The target is a hypothetical protein from Pseudomonadota, or possibly one domain of it. The site is a helical surface beside an exposed strand edge, which leads into the C-terminal loop.

Target sequence: MTIRFWTNNPQGLLNKFKELIEQDEPKGRINTWEQHSEGFRHTARDWKELGLFIPRIADDNKSLIFNMKGVKNAYAYAYYHGHLLQTFIEHLGGRFSSSTFSDSRTKK

The starting design, a 69-residue minibinder: MKKTFNFDFLRMDVDINEDNGQVVVTVTLKPGKIPNKEMLADFFRKAIAAILAVPLALDKYLEEQAANQ

The two are predicted to dock like this:
């Protein structure tokens, strides 16, 4: 349950994400995500308690990975992943080339 | 199963491995294409639907196959 952003500079991508969250200037600021604990959560009242994205730089240094912790339900899962992707496209679209996420449903 | 969704500013590929139930969604940005807010809202709705509906539909399909023998 991960979302991955492919880039040759994943640390720079993460640093810019943080910078846009923390900037004082309203133009270009990310208002929908906030740093919380060891990760990032959605700021909206209905969504902020539904999960937490924990960032990691891939071992090959070719992608920035977010793992979702504390997932409450499938809709929260889909909202967080879709909205993070929307945020990255809107604010950071020049800093990564593609994004993937995967989920495996193993039936018992 | 594979499905492709084309937007003016990106391409979204949804790939379901029917052998193991793995779902992979890949979004590839189109260079130089900058979406406006309406385009992003439309993409967001479709991305949510793709992320949510495909895994849930696959789980239901696999459950029905097992139940129906």
């Amino acid at each position: 349950m991960t979302i991955r952003f492919w880039t040759n500079n994943p640390q720079g991508l993460l640093n810019k994400f943080k910078e846009l969250i923390e900037q004082d200037e309203p133009k270009g600021r990310i208002n929908t995500w906030e740093q919380h604990s060891e990760g990032f959560r959605h700021t909206a009242r209905d969504w902020k308690e539904l999960g937490l994205f924990i960032p990691r730089i891939a071992d090959d240094n070719k992608s920035l990975i977010f793992n979702m912790k504390g997932v409450k339900n499938a809709y929260a899962y889909a909202y967080y992943h879709g909205h993070l992707l929307q945020t990255f496209i809107e604010h950071l679209g020049g800093r990564f080339s593609s994004s993937t996420f995967s989920d495996s449903r193993t039936k018992k | 199963m594979k499905k492709t969704f084309n937007f003016d500013f990106l391409r979204m590929d949804v790939d379901i491995n029917e052998d193991n139930g793995q779902v992979v969604v890949t979004v590839t940005l189109k260079p130089g294409k900058i979406p406006n807010k309406e385009m992003l809202a439309d993409f967001f709705r479709k991305a949510i639907a793709a992320i949510l509906a495909v895994p849930l539909a696959l789980d239901k399909y696999l459950e029905e196959q097992a139940a129906n023998q």

All structures and outcomes here are computed; none is measured.

The binder's third strand pairs with the target's edge from Ser97 to Asp103, while its helix lies against the target's helical residues from Ala74 to Glu90. Each round modifies the best design so far, the baseline, and substitutions carry forward only when they improve on it.

We begin with Pro55→Ile in the binder's helix, where the proline only grazes target Asp103 and Arg105. The binder will likely bind no differently. Isoleucine reaches target Ala74, Tyr77, Ala78 and Phe101, and binder Asn20 gains a backbone hydrogen bond to Thr106, yet these additions bring no evident benefit.

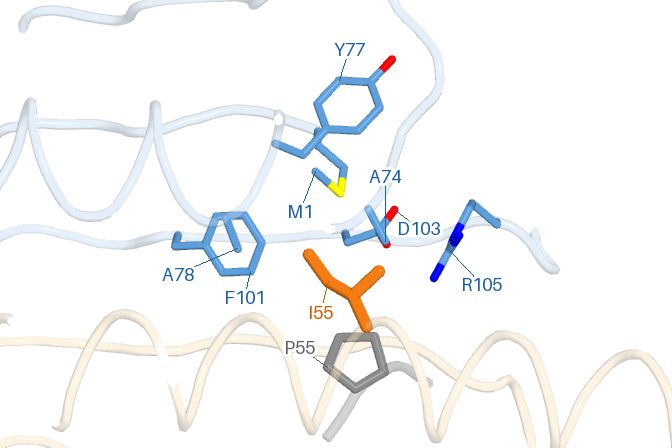
Pro55→Ile, with the old side chain gray, the new one orange, and target residues including Ala74, Tyr77 and Phe101 blue. Dashes in these pictures mark polar contacts in a single prediction; a bond that most other predictions lack is treated as absent in the text.

Next is Val23→Gly in the pairing strand, where valine shares a backbone hydrogen bond with target Asp103. This variant is predicted to rank far above the baseline, and replaces it. Glycine loses that bond, but binder Gln22, Val54 and Pro55 now meet target Thr106, Phe101 and Met1, respectively, while binder Val27 and Leu29 let go of Leu85 and Ile89. Perhaps a smaller, more flexible residue lets the binder settle differently.

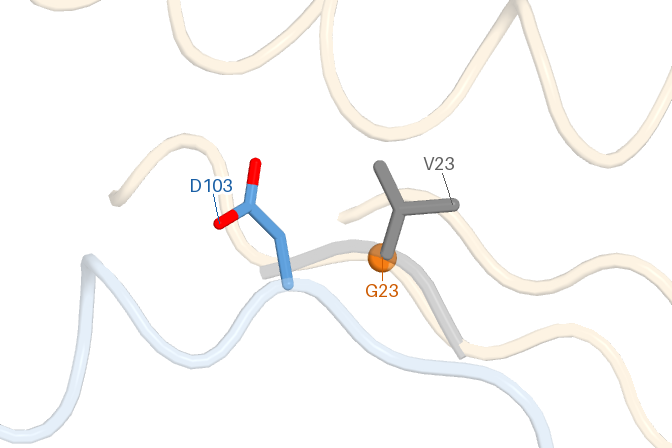
Val23→Gly beside target Asp103.

Phe44→Leu and Asp59→Met come together in the helix. The phenylalanine lies against target Gly82, His83 and Gln86, and the aspartate forms a salt bridge with Arg105. Predicted affinity is maintained. Leucine keeps Gly82 and His83, methionine finds no steady partner, and binder Leu58 loses target Thr106. Neither ring nor salt bridge seems essential, though opposing effects could cancel.

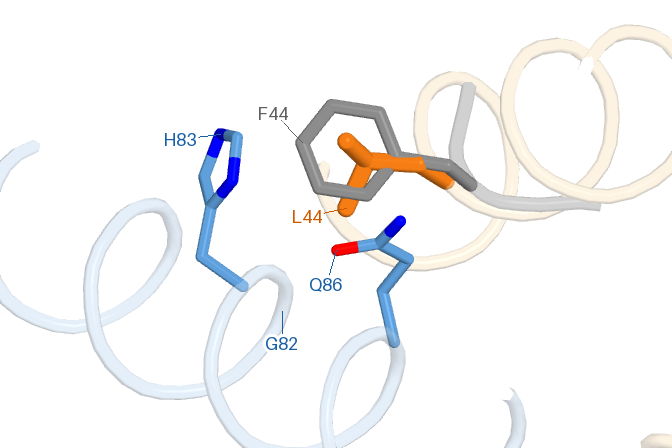
Phe44→Leu with target Gly82, His83 and Gln86.

The following round combines Pro55→Ile with Leu58→Ala. Here the proline touches target Met1 and makes a backbone hydrogen bond to Arg105, while the leucine contacts Asp103, Arg105 and Thr106. The pair outperforms the baseline in the predictions and is carried forward. Ile55 sits among target Met1, Ala74, Tyr77, Ala78 and Phe101, and Ala58 keeps only Asp103. Binder Gly21 gains a backbone hydrogen bond to target Thr106, and binder Leu62 meets Arg105 and Thr106. Filling a hydrophobic patch plausibly helps, but Ile55 alone was neutral on an earlier baseline, so neither substitution can take sole credit.

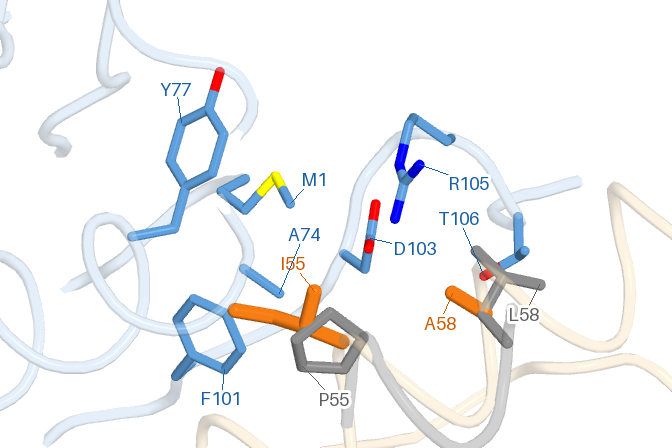
Pro55→Ile and Leu58→Ala among target residues including Met1, Tyr77, Phe101 and Asp103.

Leu29→Ala shortens a strand side chain that rests on target Gly93, Phe96 and Ser97. The binder will likely bind about as well as before. Those contacts go, but the backbone hydrogen bond to Ser97 survives, suggesting that pairing matters more here than the side chain.

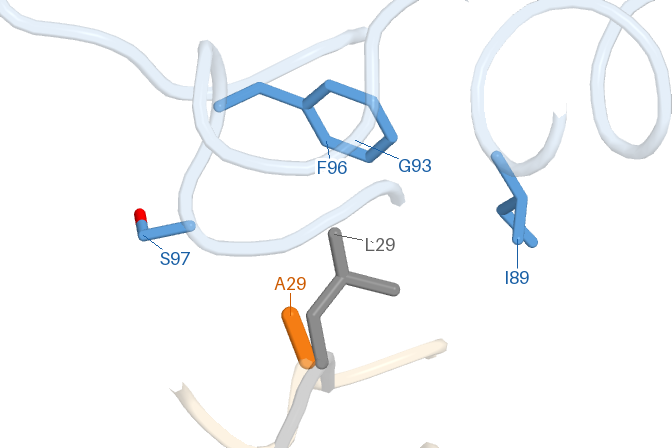
Leu29→Ala with target Ile89, Gly93, Phe96 and Ser97.

Leu52→Glu puts a charge where the binder's helix meets target Ala74, Tyr75 and Ala78. It likely ranks alongside the baseline. Glutamate keeps the first two, while binder Ile48 picks up Tyr75 and binder Leu56 picks up Ala74, which may offset the loss of Ala78.

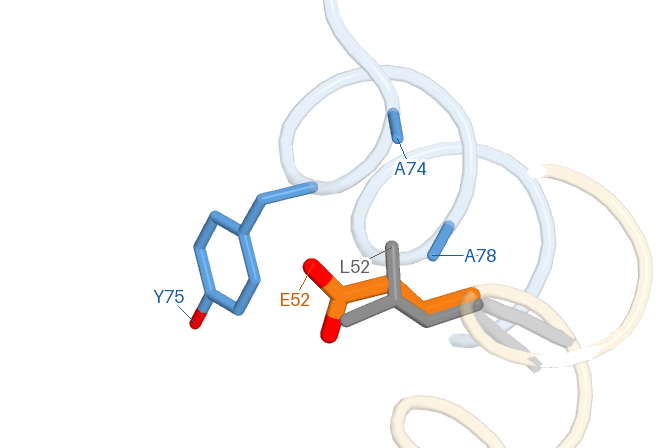
Leu52→Glu against target Ala74, Tyr75 and Ala78.

Leu52→Trp swaps the same leucine, with the same partners, for a bulky aromatic. Computed affinity holds steady. Tryptophan reaches just the residues leucine did, so the position seems to have spare room without rewarding its use.

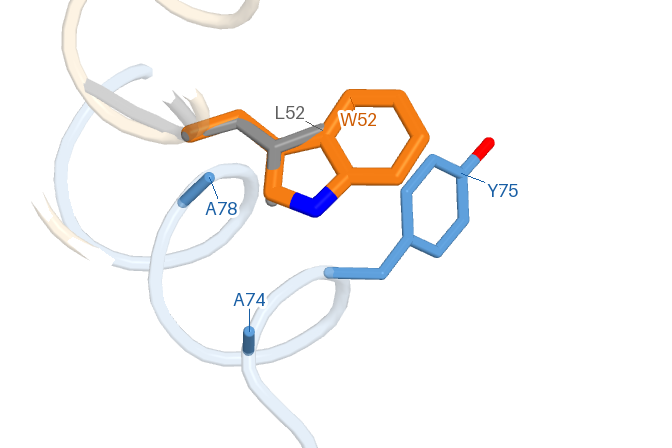
Leu52→Trp beside target Ala74, Tyr75 and Ala78.

Back on the strand, Val27→Asn alters a residue whose backbone pairs with target Ser99. The variant is predicted to match the baseline. That pairing persists, presumably because it asks little of the side chain, and binder Leu40 gains a backbone hydrogen bond to target Gln86.

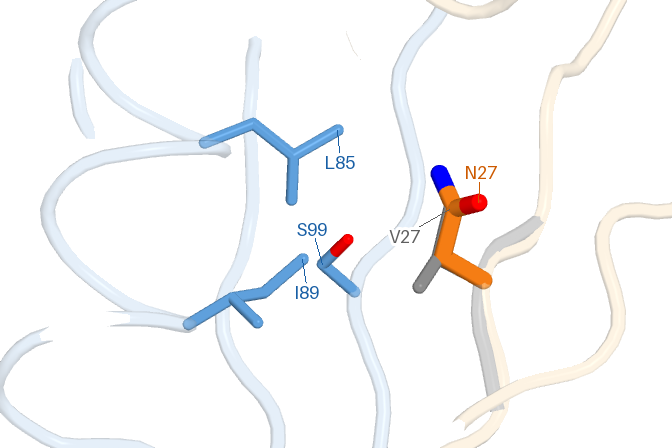
Val27→Asn with target Leu85, Ile89 and Ser99.

Leu52→Pro returns to the helix position over target Ala74, Tyr75 and Ala78. The binder is expected to bind far worse. Proline retains only Ala78; binder Ile48 also loses target Tyr79, and binder Ile55 loses Ala78. Since charge and bulk are both tolerated here, the likely trouble is the backbone: proline lacks the amide hydrogen a helix needs and may distort this stretch.

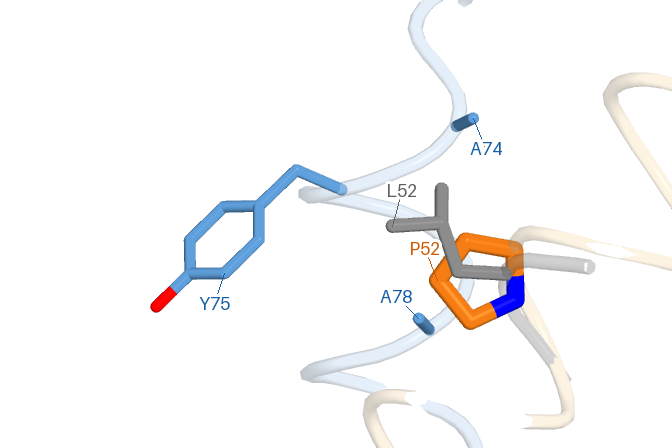
Leu52→Pro facing target Ala74, Tyr75 and Ala78.

Thr26→Gln lengthens a strand residue that leans on target Thr100. It likely ranks level with the baseline. Glutamine hydrogen-bonds to Thr100 and the backbone of Ser99, but such bonds may do little more than replace those made with water.

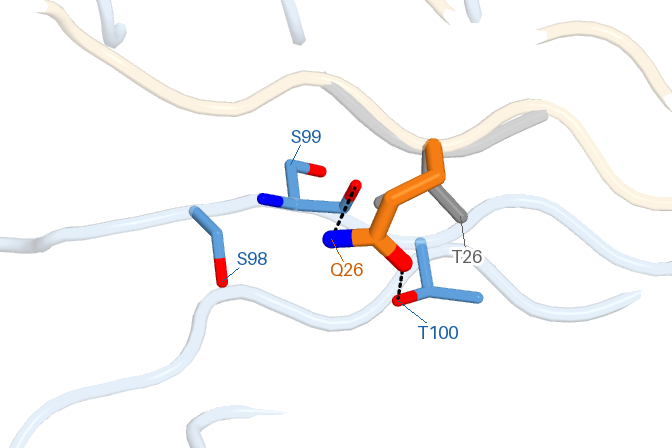
Thr26→Gln alongside target Ser98, Ser99 and Thr100.

Ala41→Gln changes a helix residue that only brushes target Gln86. Modelled affinity is unchanged. Glutamine makes the same marginal contact, so its extra length probably stays in solvent.

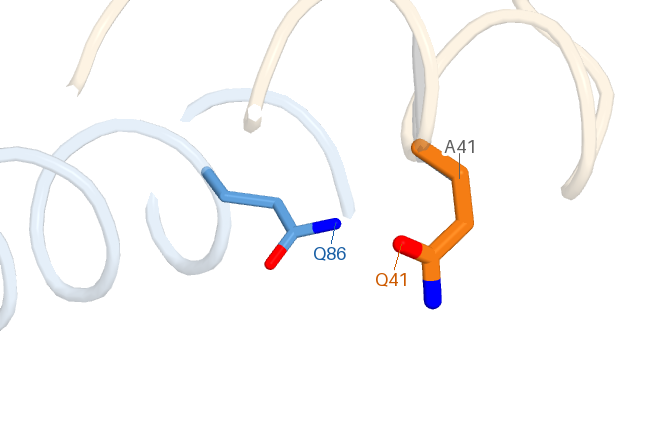
Ala41→Gln near target Gln86.

Val24→Met replaces a strand valine in glancing contact with target Thr100 and Phe101. The prediction puts it on a par with the baseline. Methionine settles against Thr100, apparently too modest a contact to matter.

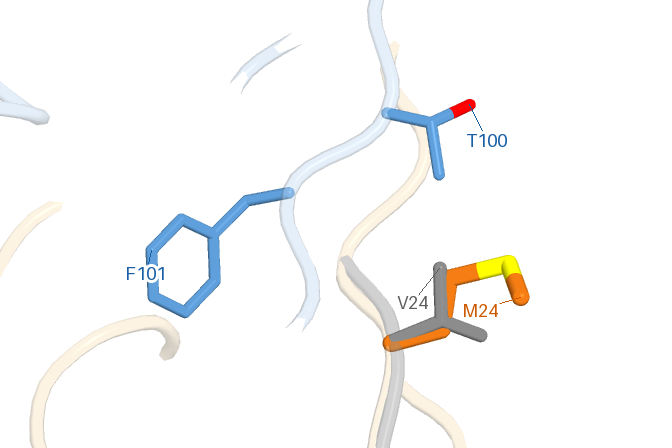
Val24→Met with target Thr100 and Phe101.

Leu52→Phe offers a ring to target Ala74, Tyr75 and Ala78 in place of leucine. The binder will likely bind much the same. The partners do not change, consistent with a position that accepts varied side chains provided the helix holds.

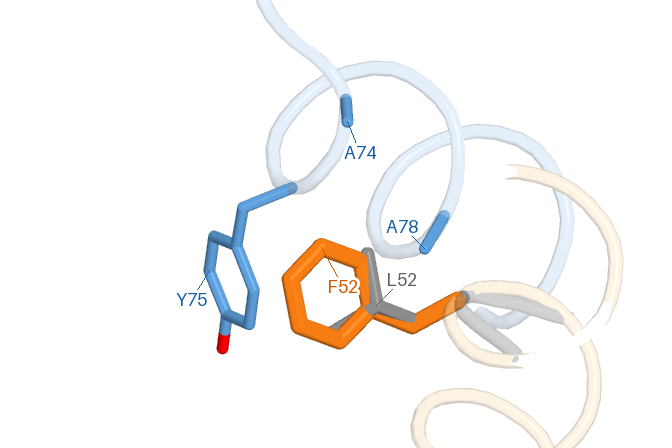
Leu52→Phe over target Ala74, Tyr75 and Ala78.

Val24→Ile adds a carbon to the valine that skims target Thr100 and Phe101. It likely ranks with the baseline. Like methionine, isoleucine rests on Thr100, which again suggests that more hydrophobic surface here buys little.

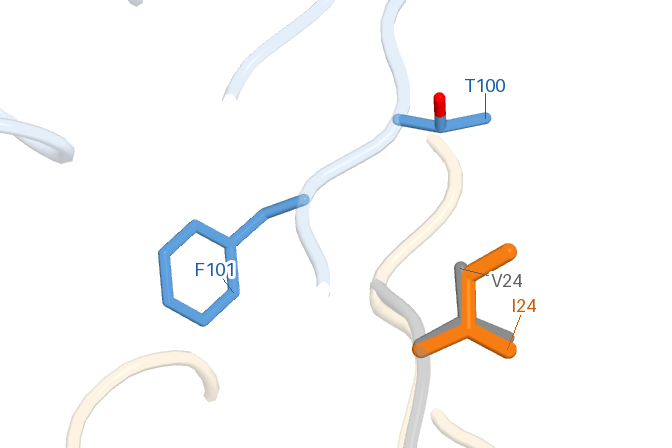
Val24→Ile beside target Thr100 and Phe101.

Phe9→Ile takes us to a binder loop, where the ring lies against target Ile89. Predicted affinity decreases. Isoleucine makes no lasting contact with the target, probably because the shorter, branched side chain cannot span the gap.

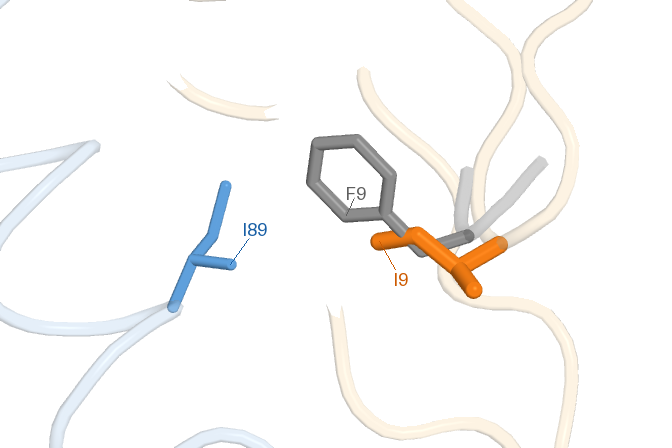
Phe9→Ile with target Ile89.

Phe44→Glu replaces the helix ring that, in this baseline, contacts target Tyr79, Gly82, His83 and Gln86. It is predicted to outperform the baseline and takes its place. Glutamate hydrogen-bonds to His83 and stays against Gln86, while binder Leu29 regains target Ile89 and binder Ile48 reaches Gly82. A polar partner plausibly suits the histidine and glutamine better than a hydrophobic one; leucine, tried only with Asp59→Met, gave no gain.

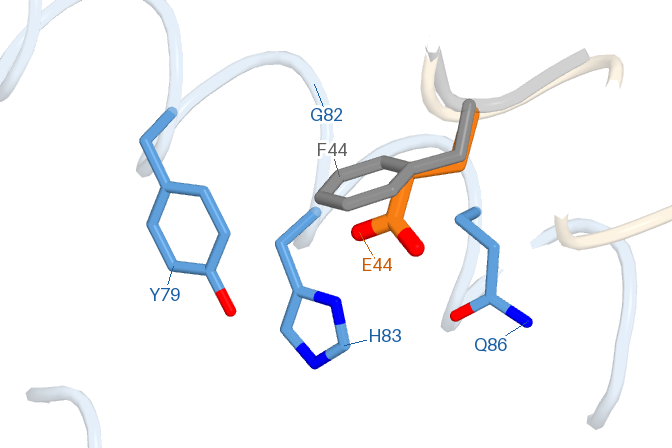
Phe44→Glu among target Tyr79, Gly82, His83 and Gln86.

Val54→Ala trims a helix residue that sits on target Phe101. The binder will likely bind no differently. Alanine only just reaches Phe101 and Asp103. Binder Gly23 gains a backbone hydrogen bond with Asp103, while binder Gln22 and Thr26 lose target Thr106 and Thr100, so gains and losses may balance.

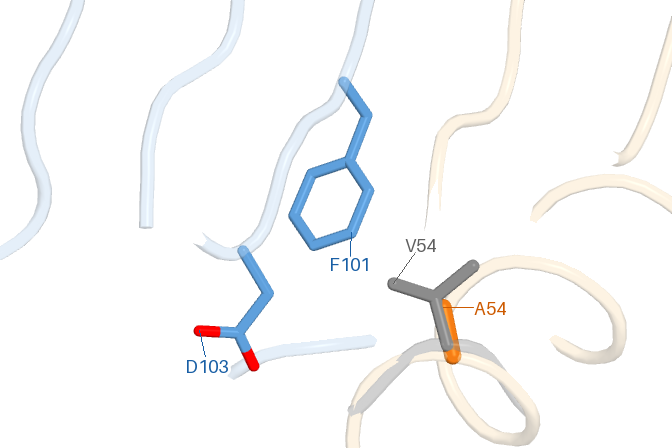
Val54→Ala near target Phe101 and Asp103.

The best design overall carries Val23→Gly, Phe44→Glu, Pro55→Ile and Leu58→Ala. It is predicted to rank far above the start, and its interface is modelled with confidence.

Its sequence: MKKTFNFDFLRMDVDINEDNGQGVVTVTLKPGKIPNKEMLADFERKAIAAILAVILAADKYLEEQAANQ

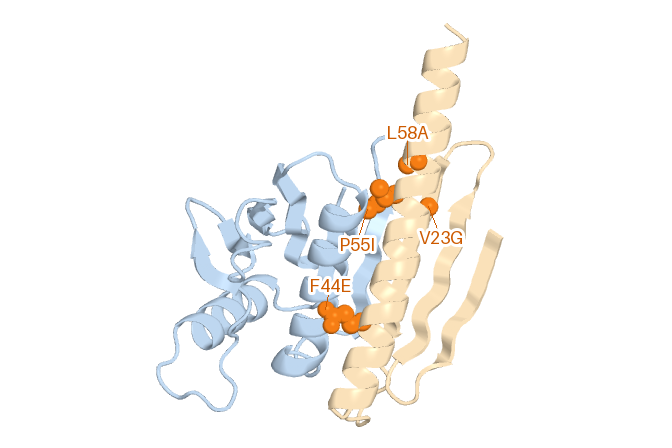
The final complex, with the target pale blue, the binder pale orange and the side chains that differ from the start as orange spheres.

For this target, the predictions favor a paired strand and an unbroken helix. Binder Val25, Val27 and Leu29 make backbone hydrogen bonds with target Phe101, Ser99 and Ser97. On the binder's helix, Phe43 covers target Leu85 and Ile89, while Ile48, Ile51, Leu52 and Ile55 form a hydrophobic face over the region around target Ala78 and Phe101. The case for Val25, Phe43, Ile48 and Ile51 rests on contacts alone.

The preferred binder residues are glycine at 23, a hydrogen-bonding glutamate at 44 facing target His83, isoleucine at 55 together with a small alanine at 58, and a phenylalanine at 9 that reaches target Ile89. Positions 24, 26, 27, 29, 41 and 54 tolerate the substitutions tried, and 52 accepts a charge or an aromatic ring. What the predictions warn against is trading the ring at 9 for isoleucine and, above all, putting proline into the helix at 52.